# Designing a nanobody against a FeoA-like domain

The target is a FeoA-like domain-containing protein from Bacillota, from a family associated with ferrous iron transport; the sequence may cover just one domain.

Target sequence: MRALPLNFLNVGEKGIIDTIVGGKKAAKRLIELGLNKGTQVEIVRNEGGRMIVALRGSKIAIGRGVAQKIMVNTVA

The binder is a 120-residue nanobody (VHH).

Starting sequence: QVQLQESGGGLVQAGGSLRLSCAASGRTSSISIMAWFRQTPGKEREFVAAIDWDESFTLYADSVKGRLTISRGNAKNTVSLQMNVLKPDDTAVYYCAAGSRYGRGPEDYWGQGTQVTVSS

Co-folded model of the target and the binder:
């Protein structure tokens, strides 16, 4: 598996959340959205300055500035 | 429409150093992050390092921590990758990439790559 910032995944690609840059406060906020370590996400589409990601049967919008702080491992 | 141009690649002996540079041009105001990736024939493109344009934080792949350093270049809209203590395993084509804040057009931009060859 190869780690990279979430914002560099392409539409249709999947990743597993690894680490979040920005300390405990940033990590807590993302965990409350369901973006905890070990969660699989898929990039559904891009929408202006946000990415639409699918996780556990739901879709959420993540700002690209937030996405670049989330390291994921690719799923081949 | 962001264009990326890498430079600084070449042949170097193991243990040596190289400095790669990437210049961005075009509609650069949308850039939120710049990164280096590398690829060897027959393998997937591998993330190397990234720098957040707005907040000046950096990210590194575990395989390169302590040897490679990404930084903002002196020229506007440039980044550099300082590569020290190079190993034959660092031989690859290195690609510069830029991530867009606003998502217009292609969401990510890529350069054409620069070859780094580390001989033993």
């Amino acid at each position: 598996m190869r780690a990279l910032p979430l914002n560099f995944l392409n539409v249709g690609e999947k990743g597993i959340i690894d680490t979040i840059v920005g300390g405990k406060k940033a990590a807590k906020r993302l965990i409350e959205l369901g973006l905890n370590k070990g969660t699989q996400v898929e990039i559904v589409r891009n929408e202006g300055g946000r990415m639409i990601v699918a996780l556990r049967g739901s879709k959420i919008a993540i700002g690209r500035g937030v996405a670049q702080k989330i390291m994921v491992n690719t799923v081949a | 429409q962001v264009q990326l141009q890498e430079s600084g690649g070449g042949l170097v002996q193991a243990g040596g150093s190289l400095r790669l540079s990437c210049a961005a041009s075009g509609r650069t105001s949308s850039i939120s992050i710049m990164a280096w990736f590398r690829q060897t024939p027959g393998k997937e493109r591998e993330f190397v390092a990234a720098i957040d344009w707005d907040e000046s934080f950096t990210l590194y792949a575990d395989s390169v921590k302590g040897r490679l350093t990404i930084s903002r270049g002196n020229a506007k809209n440039t980044v550099s990758l300082q590569m020290n203590v190079l190993k034959p395993d660092d031989t690859a084509v290195y690609y510069c990439a830029a991530g867009s804040r606003y998502g217009r057009g292609p969401e990510d931009y890529w350069g054409q790559g620069t070859q780094v060859t580390v001989s033993s």

Numbering is sequential along each chain, rather than by an antibody scheme. The target's site includes helical N7, F8, R64, Q68 and K69, strand residues L4, P5, N46 and M71, and loop residues R2, L9, N10, V21, G48 and G49. All structures and outcomes here are computed, not measured, and real binding may differ.

Each variant is made from, and compared with, the reference: the best design so far, initially the starting sequence. Replacements are always in the binder.

## 1. S100K/Y102K

What do two lysines do in CDR3? S100 hydrogen-bonds through its backbone to target R64, and Y102 grazes target G49.

Result: The pair is predicted to be neutral and is not kept. Both contacts persist, probably because a backbone bond and a glancing touch ask little of the side chains.

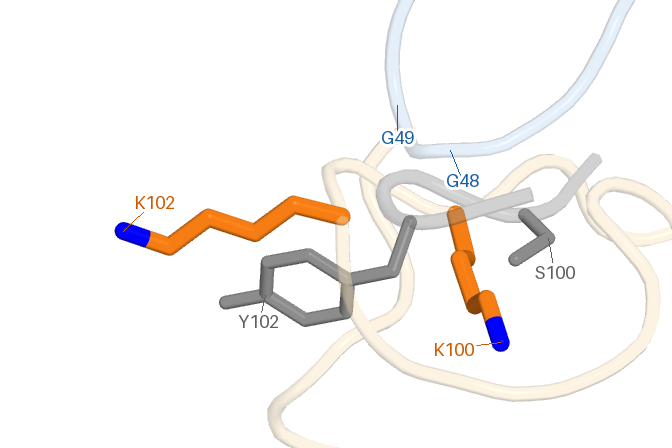
S100K/Y102K near target G48 and G49, with old side chains gray, new ones orange and target residues blue. Only one of the repeated predictions is pictured each time, with dashes for its possible hydrogen bonds; the text goes by what most predictions agree on, which may be fewer bonds.

## 2. S32H/A98K

How do larger residues fare at these small positions? CDR1's S32 hydrogen-bonds to target Q68 through backbone and side chain, while CDR3's A98 brushes target F8.

Result: The variant ranks lower, and its placement on the target is uncertain. Disturbing the Q68 bonds or putting charge near F8 could be responsible, but the two cannot be separated.

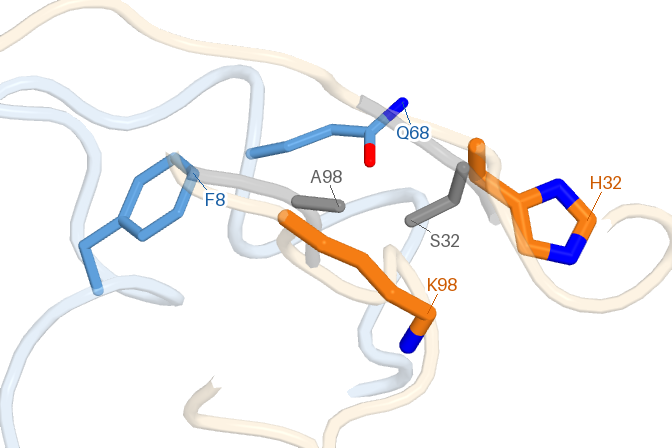
S32H/A98K laid onto the reference pose, with target F8 and Q68.

## 3. R101N/Y102F

What follows from removing a charge and a hydroxyl in CDR3? R101 lightly touches target G49 and R64, and Y102 grazes G49.

Result: These replacements are expected to hurt. No reliable pose emerges, and such faint original contacts do not explain why.

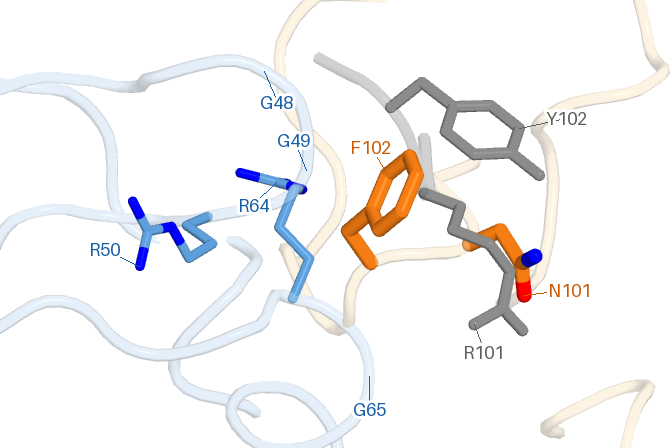
R101N/Y102F laid onto the reference pose, near target G48, G49 and R64.

## 4. G103Y

Can tyrosine replace CDR3's G103, which just reaches target G48?

Result: It is predicted to be deleterious, with no dependable binding arrangement. Glycine permits backbone shapes that other residues resist, and the loop may need one here.

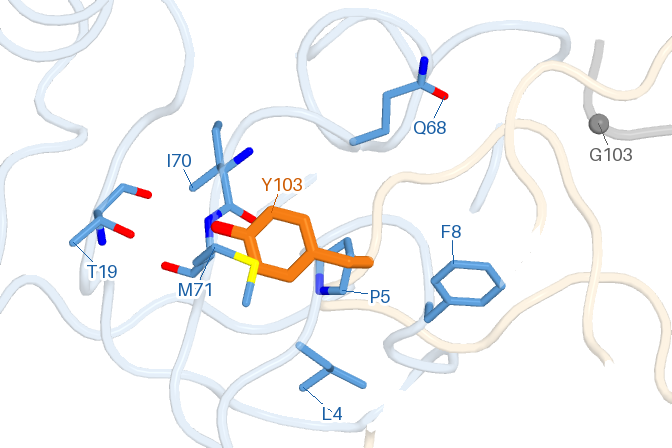
G103Y laid onto the reference pose, with target residues including P5, F8 and Q68.

## 5. D108E

Does side-chain length matter at CDR3's D108, which rests against target F8 and forms a salt bridge with target R64?

Result: Glutamate ranks lower and leaves the pose unresolved. The charge is unchanged, so the extra methylene may position the carboxylate poorly.

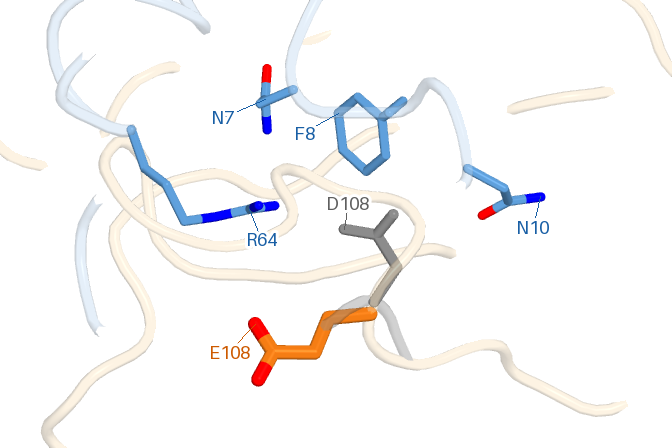
D108E laid onto the reference pose, with target N7, F8, N10 and R64.

## 6. A97M

What does a longer hydrophobic side chain do at A97, which meets target F8 at the base of CDR3?

Result: Predicted affinity is lower, and the binder cannot be placed with confidence. Alanine already reaches the ring, so methionine may crowd it.

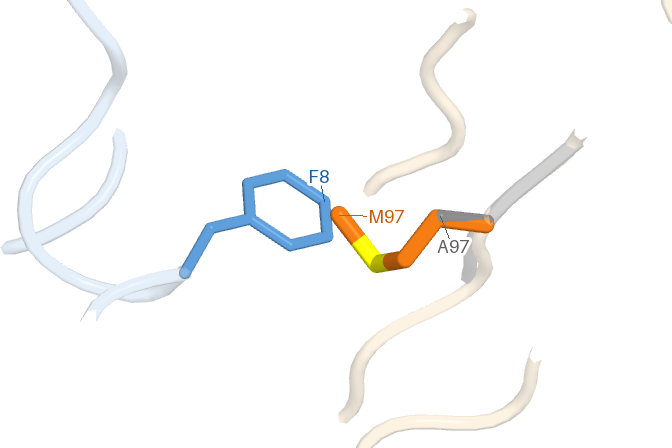
A97M laid onto the reference pose, beside target F8.

## 7. I33M/G99D

How do methionine in CDR1 and aspartate in CDR3 fare together? I33 lies against target F8 and Q68, and G99 skims target N7 and F8.

Result: The variant ranks higher and becomes the reference. M33 keeps isoleucine's partners. D99 nestles against N7 and F8, hydrogen-bonds to N7 and forms a salt bridge with target R64. Meanwhile, binder S32 loses its Q68 bonds and D108 leaves F8. The new polar contacts plausibly outweigh those losses, though neither replacement is tested alone.

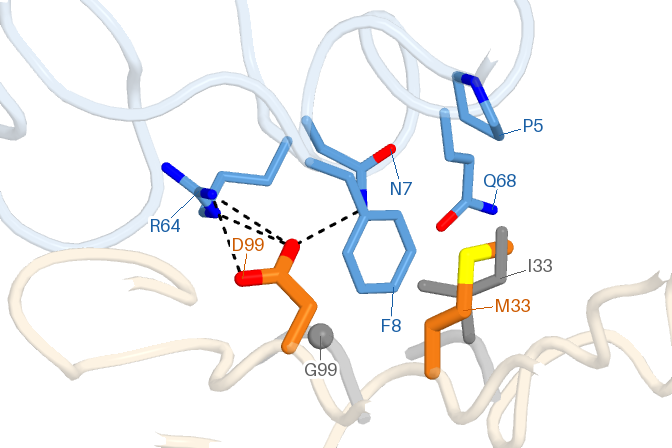
I33M/G99D among target P5, N7, F8, R64 and Q68.

## 8. D52Y/P106W

What happens with two large aromatics? CDR2's D52 contacts and hydrogen-bonds to target Q68, while CDR3's P106 sits against target F8.

Result: The variant ranks far lower, with no trustworthy pose. A lost hydrogen bond, crowding near F8 or the loss of proline's rigidity could each contribute.

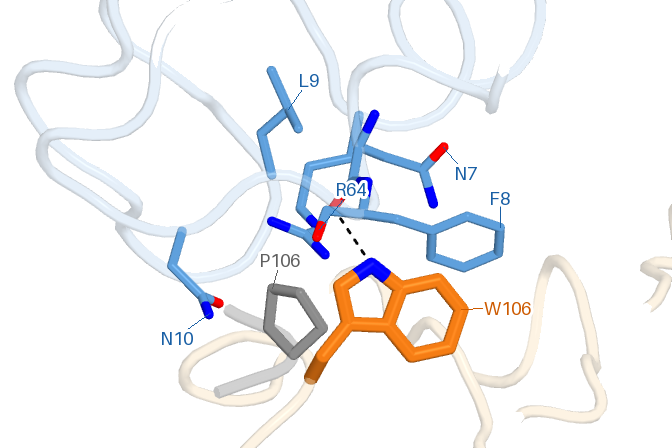
P106W with target N7, F8, L9, N10 and R64.

## 9. Y102D

What about aspartate at CDR3's Y102, which now grazes target G48?

Result: This is predicted to be beneficial and is carried forward. D102 itself still only brushes G48, but binder D99 settles against target R64, R101 against G49, and F57 against Q68. The benefit may be indirect, through a small adjustment of the loop.

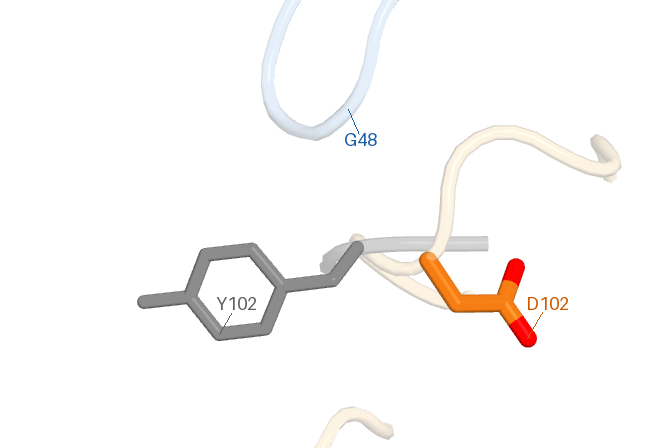
Y102D beside target G48.

## 10. E107Y

How does tyrosine compare with CDR3's E107, which leans on target N10 and hydrogen-bonds to it through the backbone?

Result: Predicted affinity is much lower, and the pose becomes uncertain. In this reference, the ring may be hard to fit while preserving the N10 contact.

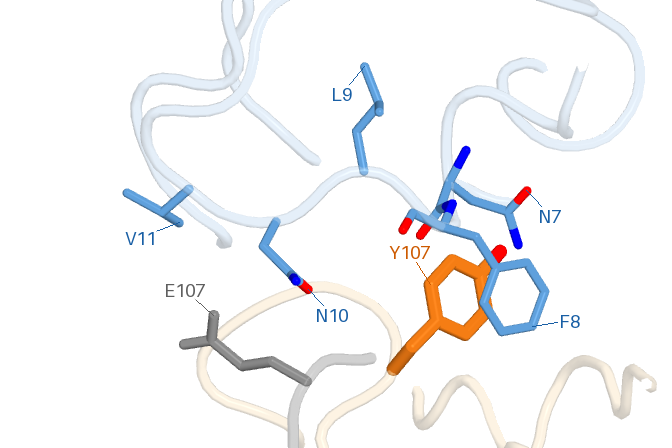
E107Y laid onto the reference pose, with target N7 through V11.

## 11. M33Y/G103S

What follows from tyrosine in CDR1 and serine in CDR3? M33 contacts target F8 and Q68, and G103 lightly touches target N46 and G48.

Result: The pair is expected to hurt. Y33 keeps methionine's partners, adds target P5 and hydrogen-bonds to the Q68 backbone, while S103 grazes only G48. The pose shifts: binder S32 and D99 gain bonds to Q68 and A97 meets F8, but D52 loses its Q68 bond and D99 no longer lies snugly against N7 and F8. That rearrangement may cost more than it gains, and either replacement could drive it.

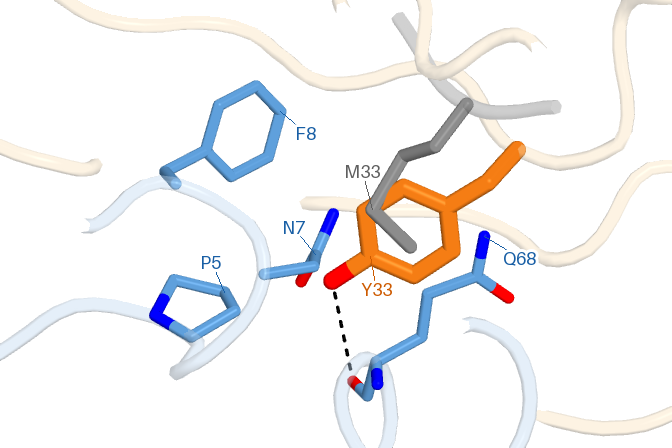
M33Y with target P5, N7, F8 and Q68.

## 12. E107K

What does reversing the charge do at E107, with its close contact and backbone bond to target N10?

Result: Lysine ranks lower. It stays against N10 without the hydrogen bond, and binder R101 trades its G49 contact for a backbone bond with target G48. The loop may sit less favorably, perhaps because of added positive charge near target R64.

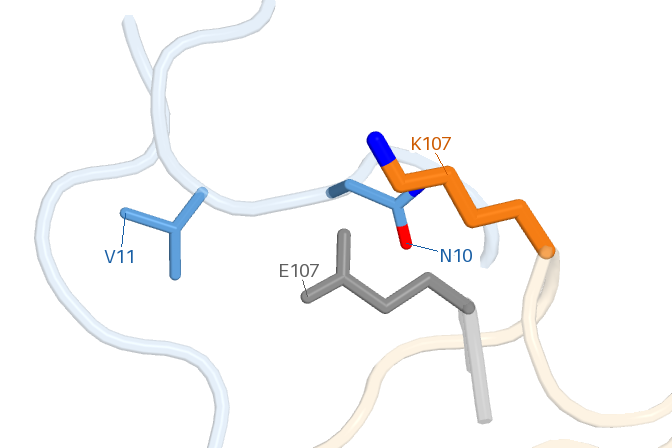
E107K beside target N10 and V11.

## 13. D108H

How does histidine fare at D108, which by now has no lasting contact with the target?

Result: Predicted affinity is higher, making this the new reference. H108 lies against target F8, L9 and N10 and hydrogen-bonds to N10 and the N7 backbone. Binder A97 regains F8 and E107 moves from N10 to N46, while P106 leaves F8 and R101 leaves G49. A compact ring with polar nitrogens seems suited to this mixed hydrophobic and polar patch.

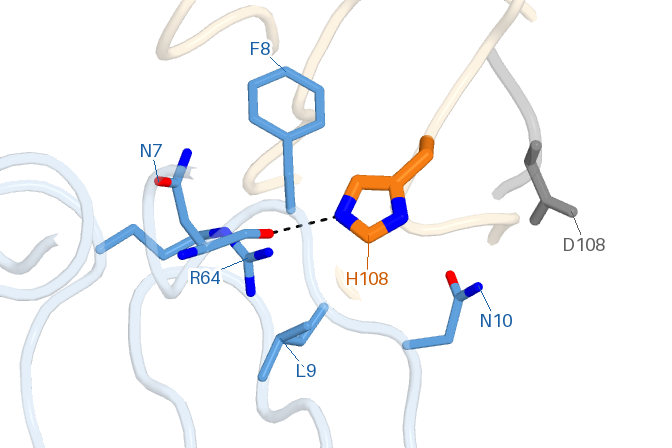
D108H with target N7 through N10 and R64, the earlier binder laid onto the new pose.

## 14. L59Y

Can tyrosine stand in for CDR2's L59, which covers target P5 and V21?

Result: The replacement is predicted to be deleterious. Y59 keeps V21 but exchanges P5 for K69, and binder F57 moves from target Q68 and K69 to G22. Leucine probably fits this hydrophobic spot without displacing its neighbor.

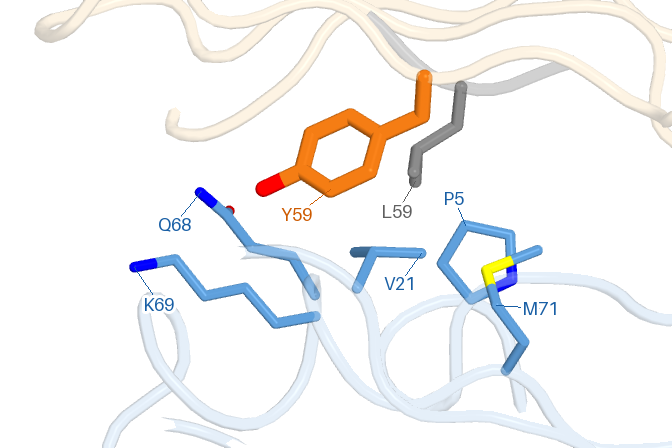
L59Y with target P5, V21, Q68, K69 and M71.

## 15. E107Y

How does tyrosine at 107 behave alongside H108, now that E107 rests against target N46?

Result: It is predicted to be neutral and is not kept. Y107 contacts N46 and G48 and hydrogen-bonds to the N46 backbone, while binder F47 gains target A3. Only D108H distinguishes this from variant 10, so histidine may remove the steep penalty by taking over N10 and redirecting position 107.

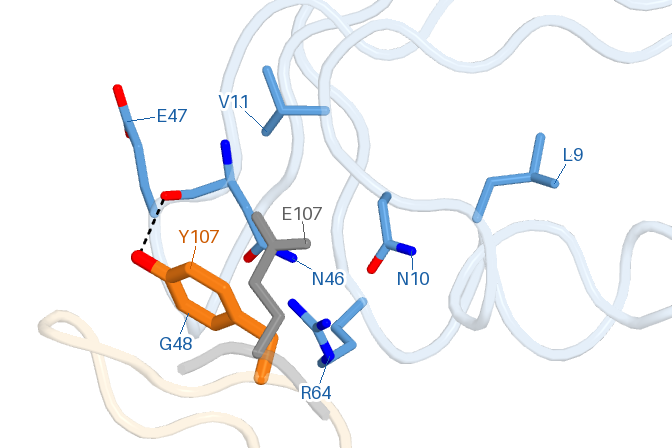
E107Y with target residues including N10, N46 and G48.

## 16. A98L

What does leucine do at CDR3's A98, which only brushes target F8?

Result: The variant ranks about the same, so the reference stands. L98 is just as peripheral to F8, suggesting that its extra bulk adds little to the interface. Binder F57 swaps target Q68 and K69 for V21.

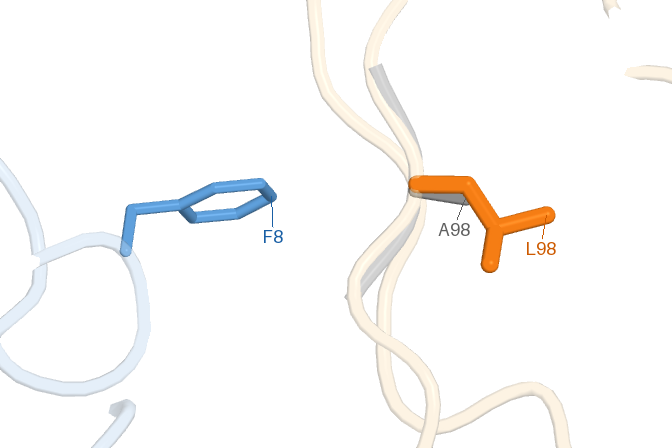
A98L beside target F8.

## The final design

The best design is variant 13, carrying I33M/G99D/Y102D/D108H. It ranks far higher than the start, and its interface is predicted with confidence.

Final sequence: QVQLQESGGGLVQAGGSLRLSCAASGRTSSISMMAWFRQTPGKEREFVAAIDWDESFTLYADSVKGRLTISRGNAKNTVSLQMNVLKPDDTAVYYCAADSRDGRGPEHYWGQGTQVTVSS

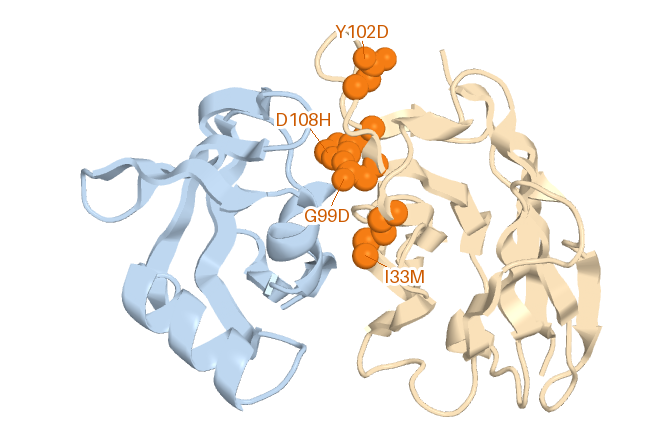
The final complex, with the target pale blue, the binder pale orange and side chains that differ from the start as orange spheres.

## What does this target want from a binder?

The predictions favor a hydrophobic cradle for target F8, formed by binder M33, A35, F37 and A97. Binder F47 and L59 extend this surface over target L4, P5, V21 and M71, while F57 covers Q68 and K69.

Around that core, they favor well-placed polar side chains: aspartate at binder position 99 for target N7 and R64, and histidine at 108 for N7 through N10. Framework E46 pairs with target R2, although binder K43 puts a like charge nearby. Aspartate is preferred to tyrosine at 102, despite little direct contact.

The modelled results argue against methionine at 97, tyrosine at 59 or 103, and, in the backgrounds tried, lysine at 107 or glutamate at 108. Tyrosine at 107 is tolerated only alongside H108, and even then its added contacts bring no predicted gain.